Designing a minibinder for a putative pre-16S rRNA nuclease

The target is a putative pre-16S rRNA nuclease from unclassified Spirochaetota, possibly a single domain of it.

Target sequence: MKRIMAIDYGDARIGIALTDPLQIISSGFKTIPNNKESYDTIYNICIEKDVESIVVGIPFDQNSKIGDAAKKVLSFVKNLQNYFKQKQFELPFYEEDERYSTRDALEAMREMKVKNNKKKELVDTIAAANILSSFMRNRQKIKLELDKYK

Starting binder: SLRKLKDFLYEIFDVFKEKYPELVEESEEDLEKAKDETEILLVFFNNALNLNKDDLKKVLKMVEEAKGGDFDDYEEDIEFMIIIVKVVIARQ

Predicted starting complex, target first:
């Protein structure tokens, strides 16, 4: 088996988590800046860590609809997939509904006195690891198909 | 220095070494490499994420007792560890 990656996309930062190669242990890996170099950084991690699939947290609104935050995530996924195609690289993407995550607790962590940029990055890494842990516990994995969200 | 905080985490990890031998081995390797408080907190989180709920409650008790102890220089880190465990418990 190969590793699974989870991504917590944010306007400023992207949190990344990985499983082990046997997909038993989920771990927060790192947070990277959200900029044009992020696609290549993610690609290189996928190659280096032998990633077979990517889980992306989707922040649906309270009516199970695609709001502005979810639209940004879906646009990011489209751009990442296009970047992967330019590298002649492809892997399946899965979605994880962030509404059923520990969103309230994570927001409380973000609102607390997190003064240090490194601790802000830690919260984003934790968010990615929670997405990954939730995905691994699901009985059914939901494939991310961008056509579904026109 | 970071030694006191690392020693505390080694103490926590030792409680689970027999039940979670591979997890603890990874946690101790990562802890040894950790260079700052944030990396230490990530090691703590990654360990906690893979514990069951009953073991997480044991960890929470250990961390809460440390809050009342001699970790004044690490008060913010101890508070963050408490929140981390509560986040992981709520996930389950």

All structures and binding effects here are computed, not measured, and may be mistaken.

True or false: L42A/E76F/D77A/F80L is predicted to outperform the starting binder, our first template (the best design so far).

Result: False, it is expected to underperform badly. In the template, Leu42 and Phe80 cover target Gly28, Met109, Leu122 and Val123, while Glu76 and Asp77 form salt bridges with target Lys119. The variant cannot be placed reliably. Shrinking hydrophobic side chains while removing charge pairs plausibly costs too much, but no single mutation can be blamed.

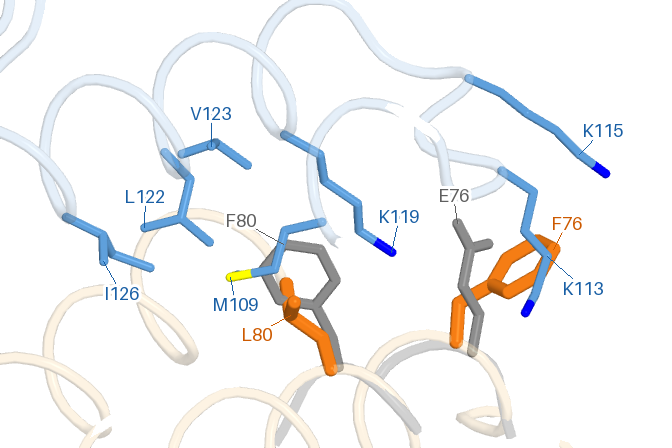
F80L and E76F laid onto the template's pose near target Met109, Lys119 and Leu122, with old side chains gray, new ones orange and target residues blue. These views use one predicted model apiece and draw its polar contacts as dashes; the text follows the consensus of the predictions, so the two can differ.

How would you describe the predicted impact of D77H on binding?

Result: Negligible, most likely. Binder Asp77, on helix 5, pairs with target Lys119, whereas histidine finds no lasting partner. That salt bridge appears dispensable, and the template stays.

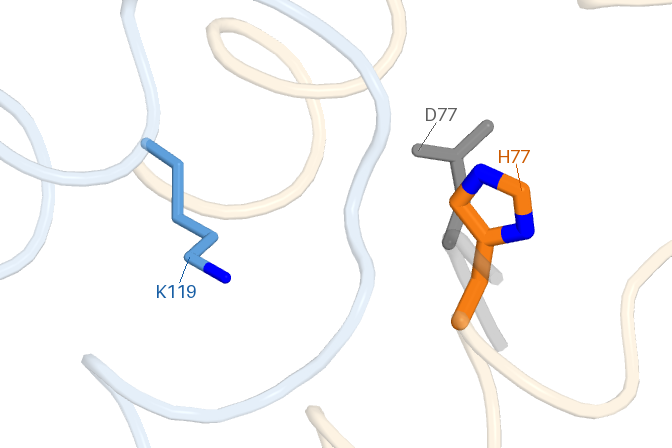
D77H beside target Lys119.

What is the computed verdict on R91N?

Result: Highly beneficial. Arg91, at the end of binder helix 5, lies against target Thr102 and Ser134 but brings its positive charge close to target Arg137. Asparagine keeps the Thr102 contact, rests against target Asn130 and hydrogen-bonds to that residue's backbone, while its own backbone bonds to Arg137. Relief of repulsion and the new bonds probably both help. This design becomes the template.

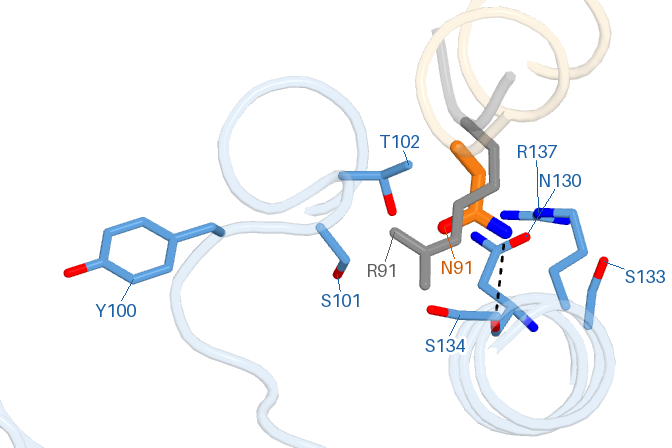
R91N among target Thr102, Asn130, Ser134 and Arg137.

What consequence is N91T expected to have for binding?

Result: Binding becomes weaker in the model. Threonine retains the contact with target Thr102 and the backbone bond to Arg137, but loses Asn130. Its short, branched side chain seems unable to stand in for the amide, so Asn91 stays.

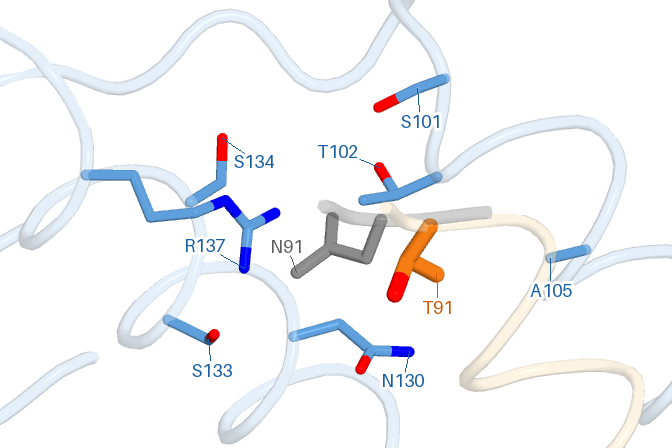
N91T near target Thr102, Asn130 and Arg137.

True or false: F45Y/N50D/I84M/N91D would outperform the template in predicted binding.

Result: False, it would underperform. Binder Tyr45 trades contact with target Ala129 for a hydrogen bond to Asn130, and Met84 reaches beyond target Ile126 to Met109 and Leu122. Asp91 gains a salt bridge with target Arg137. However, Asp50 and Asp91 lose the hydrogen bonds to the backbones of target Ser26 and Asn130. Unlike an amide, a carboxylate cannot donate such bonds, which may outweigh the gains, though the mutations are not separated. None is kept.

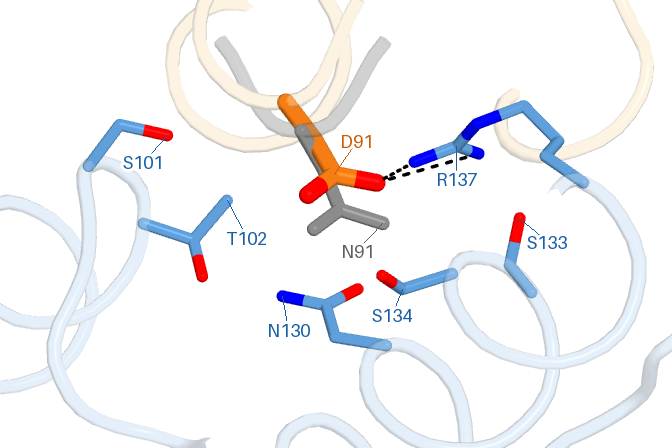
N91D near target Thr102, Asn130 and Arg137.

How would you describe the modelled impact of L49V?

Result: Strongly negative, most likely. Leu49, on binder helix 3, nestles against target Ser26, Ala129 and Ser133. Valine, one carbon shorter, only grazes them. These small target residues probably leave a space that takes leucine's reach to fill, and Leu49 stays.

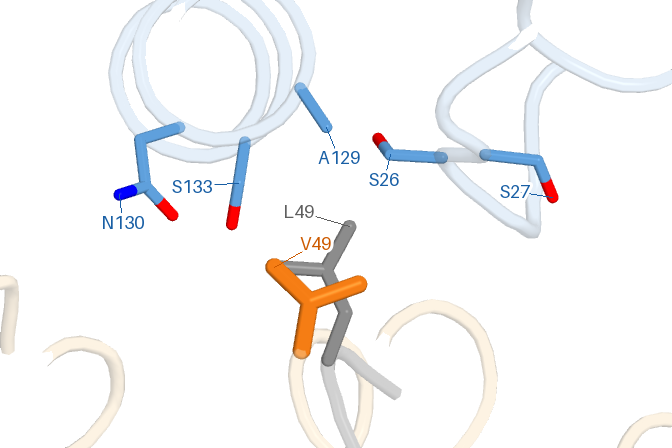
L49V facing target Ser26, Ala129 and Ser133.

What is the predicted verdict on F45M?

Result: Detrimental. Methionine on binder helix 3 still meets target Ile126 and Ala129, as Phe45 does, but neighbouring Leu49 loses target Ser26 and Ser133. New contacts elsewhere, including a salt bridge from binder Glu37 to target Lys119, do not compensate. The flat, rigid ring may seat this helix better than a flexible chain, and it is retained.

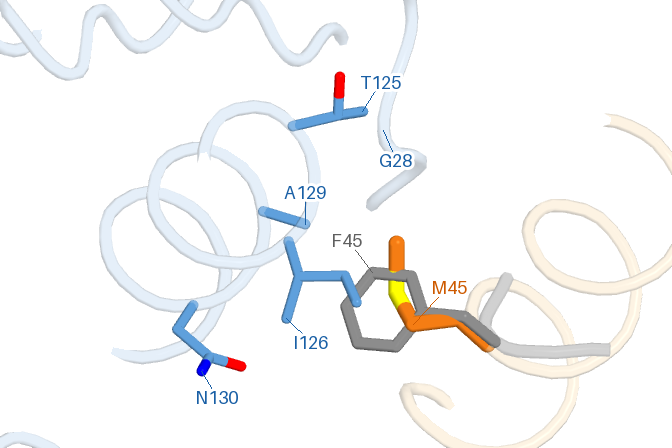
F45M against target Ile126 and Ala129.

What does Q92H do to predicted binding?

Result: Essentially nothing. The binder's last residue merely brushes target Arg137, whether it is glutamine or histidine, so it seems to contribute little. The template is unchanged.

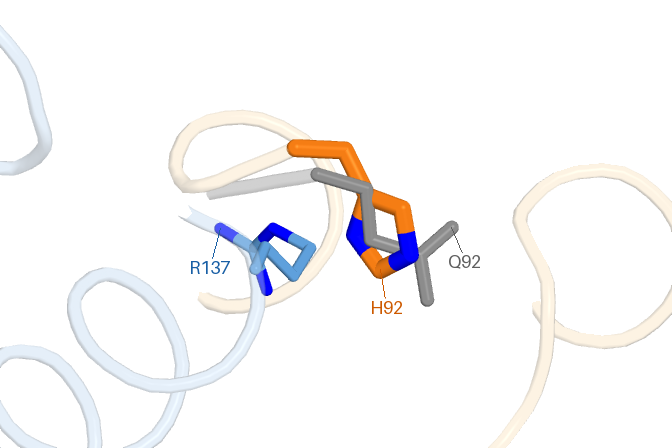
Q92H beside target Arg137.

True or false: the F45W variant is expected to outperform the template.

Result: False, it is predicted to fall far behind. Binder Phe45 sits against target Ile126 and Ala129, but with tryptophan no dependable bound arrangement emerges. The double ring may be too bulky for the site, suggesting that aromatic character alone is not enough. Phe45 stays.

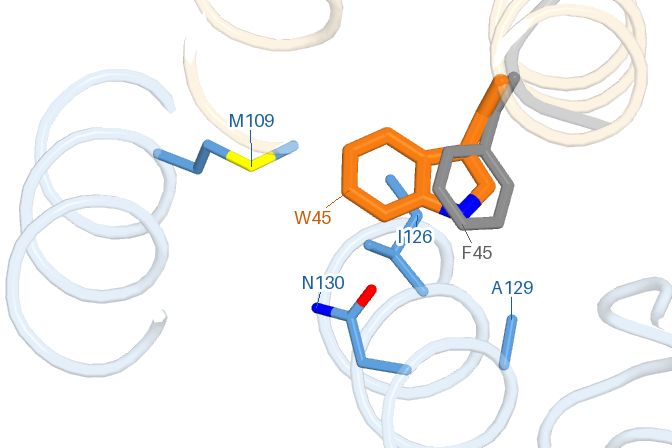
F45W near target Ile126, Ala129 and Asn130.

How would you describe the computed impact of N91W?

Result: Negative, most likely. Tryptophan spreads across target Ala105, Leu106, Ile126 and Asn130, but gives up the hydrogen bonds that binder Asn91 makes with target Asn130 and Arg137. Added hydrophobic contact apparently cannot replace that polar fit, so it is not adopted.

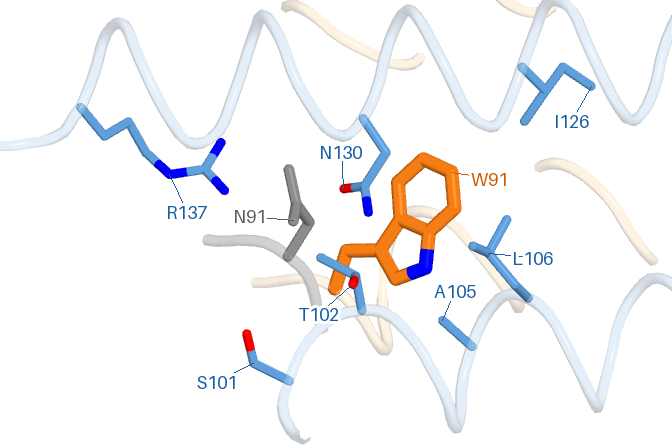
N91W among target Ala105, Leu106, Ile126 and Asn130.

What is the modelled verdict on E22Q/E79P/I83M/A90L?

Result: Beneficial. Binder position 22 stays clear of the target throughout. On helix 5, Met83 covers target Met109 and Met112 as isoleucine did, Pro79 makes a faint new contact with Met112, and Leu90 extends alanine's light touch on target Thr102 to Ser101 and Ala105. Binder Phe80 and Val87 also gain contact with target Val123 and Leu106, respectively. The helix may settle more snugly, but no one mutation can take the credit. All four enter the template.

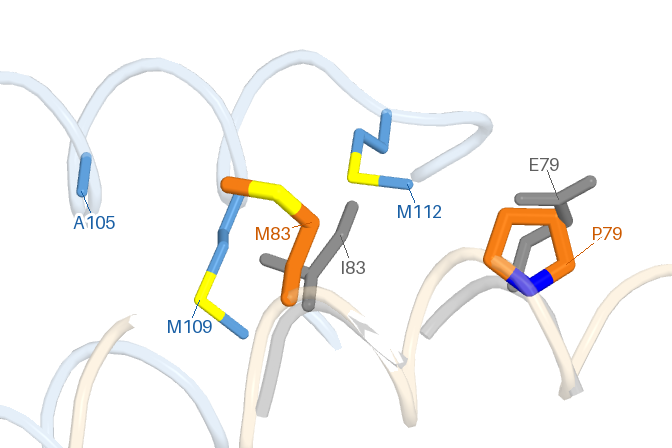
I83M and E79P near target Met109 and Met112.

What consequence does T38D have for predicted binding?

Result: Binding is expected to become stronger. Thr38, on binder helix 3, leans on target Lys118 and Leu122, whereas aspartate forms a salt bridge with Lys119. Binder Glu37 now pairs with target Lys115 and Lys119, and Leu42 reaches target Thr125, although the bridges from binder Asp36 to Lys118 and Asp77 to Lys119 disappear. Negative charge here seems well placed for this lysine-rich stretch. Asp38 joins the template.

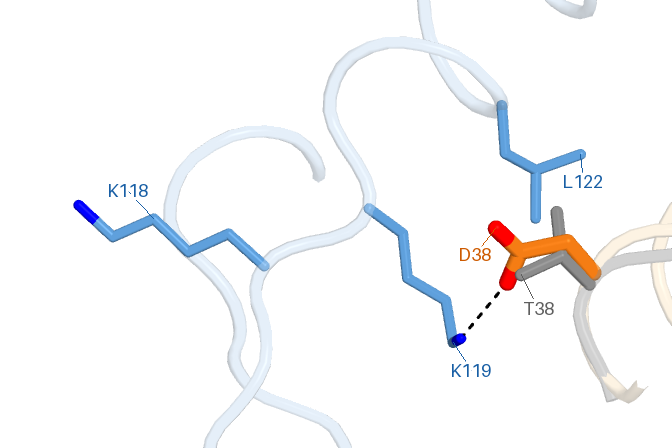
T38D near target Lys118, Lys119 and Leu122.

True or false: D38L would beat the template in modelled binding.

Result: False, it would do much worse. Leucine cannot keep binder Asp38's salt bridge to target Lys119, and the complex no longer has a convincing predicted arrangement. Since threonine is tolerated, a larger nonpolar group among the lysines may be a problem beyond the lost charge. Asp38 stays.

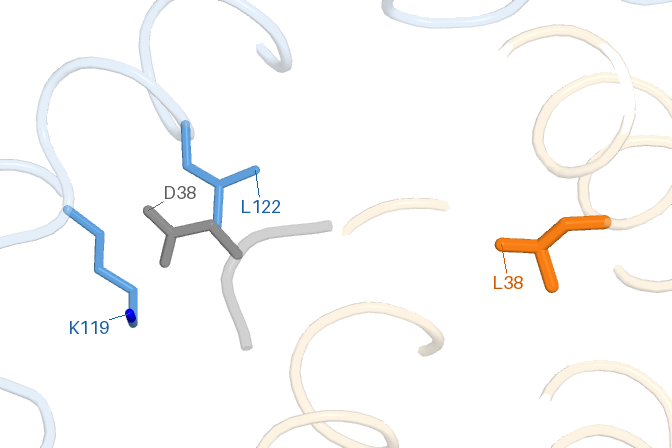
D38L laid onto the template's pose near target Lys119 and Leu122.

How would you describe the expected impact of F45L?

Result: Very negative, most likely. Leucine holds on to target Ile126 but loses Ala129. Despite some new contacts elsewhere, binder Leu42 loses target Thr125, Leu49 loses Ser26, and Glu37 loses Lys115. With methionine and tryptophan also falling short, the site appears to favor phenylalanine's particular size and shape. The template keeps it.

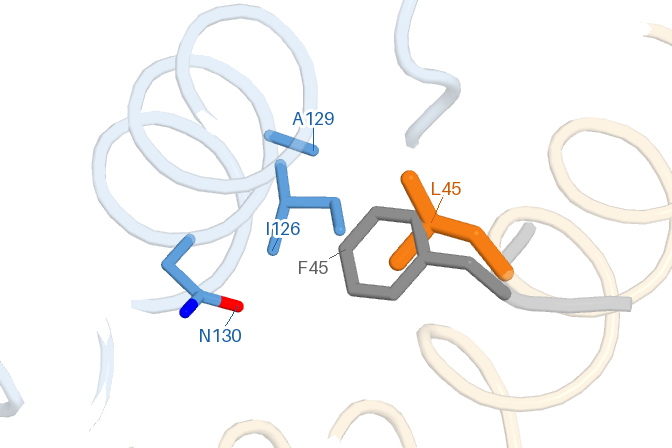
F45L facing target Ile126 and Ala129.

What is the predicted verdict on E26Q?

Result: Neutral. Glu26, on binder helix 2, only skims target Ile25, and glutamine makes no persistent contact. The charge at this peripheral position seems unimportant, and the template stands.

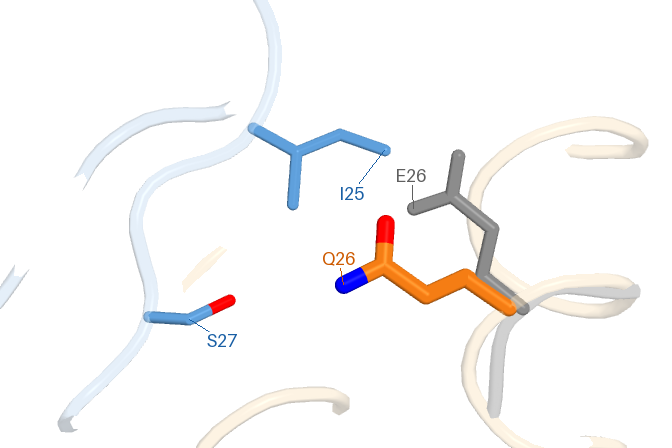
E26Q near target Ile25 and Ser27.

What consequence is N91S predicted to have?

Result: Binding becomes much weaker in the model. Serine preserves the backbone bond to target Arg137 but loses both the contact and the hydrogen bond with Asn130. Farther away, binder Glu37 loses its bridges to target Lys115 and Lys119, and Leu41 leaves Lys119. Every other residue tried at position 91 lacks the bond to Asn130's backbone, which suggests that it anchors the binder. Asn91 stays.

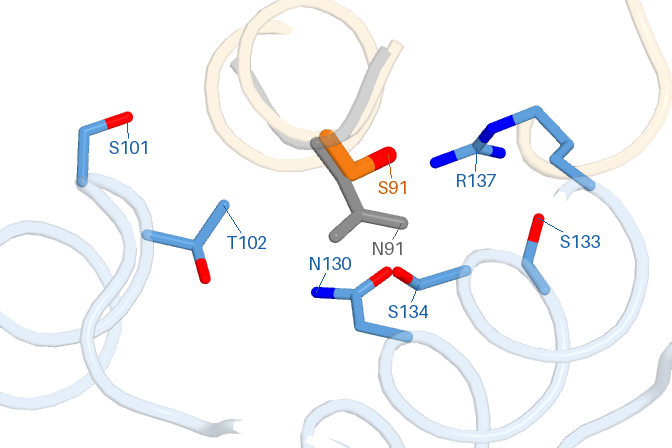
N91S near target Asn130 and Arg137.

True or false: D77R is expected to outperform the template.

Result: False, the two are predicted to tie. In this template, binder Asp77 pairs with target Lys115. Arginine puts a like charge there instead, and binder Glu37 also loses its bridge to Lys115. These contacts do not explain a tie, although histidine was similarly tolerated at position 77. The template is retained.

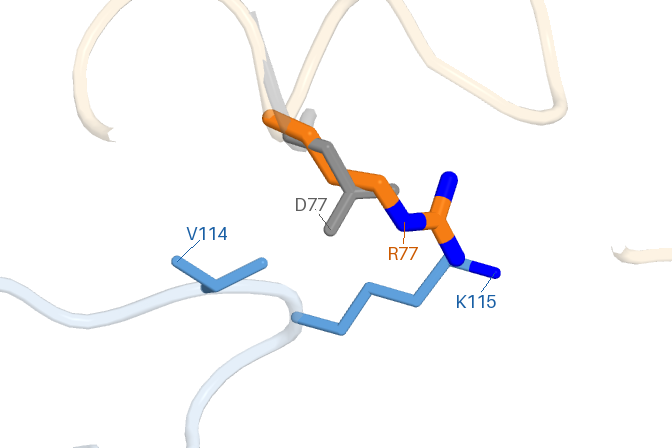
D77R beside target Val114 and Lys115.

The best design overall carries E22Q/T38D/E79P/I83M/A90L/R91N. It is predicted to bind far better than the starting binder, with a confidently modelled interface.

Final binder: SLRKLKDFLYEIFDVFKEKYPQLVEESEEDLEKAKDEDEILLVFFNNALNLNKDDLKKVLKMVEEAKGGDFDDYEEDIPFMIMIVKVVILNQ

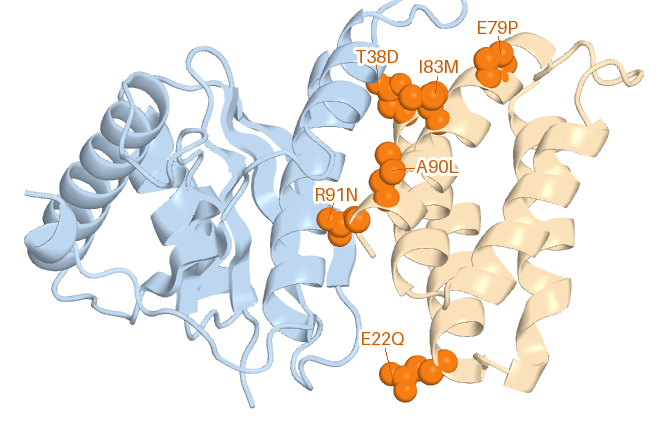
The whole final complex, with the target pale blue, the binder pale orange and side chains that differ from the start as orange spheres.

The predictions favor a closely fitted hydrophobic core on binder helices 3 and 5. Phe45 belongs against target Ile126 and Ala129, and Leu49 against Ser26, Ala129 and Ser133. Binder Leu41, Leu42, Phe80, Met83, Ile84 and Val87 cover the surface around target Met109, Leu122 and Ile126, though none is tested alone.

Around that core, the models favor specific polar partners: Asn91 for the backbone of target Asn130, and Asp38, supported by Glu37, for target Lys119. Binder Asn46 and Asn50 bond to the backbone of the target strand at Gly28 and Ser26, although their individual worth is not isolated. Binder positions 26, 77 and 92 tolerate the changes tried.

The predictions argue against replacing Phe45 with a smaller, more flexible or bulkier side chain, shortening Leu49, placing leucine at position 38, or giving up the amide at position 91, particularly for a tiny serine or for an arginine close to target Arg137.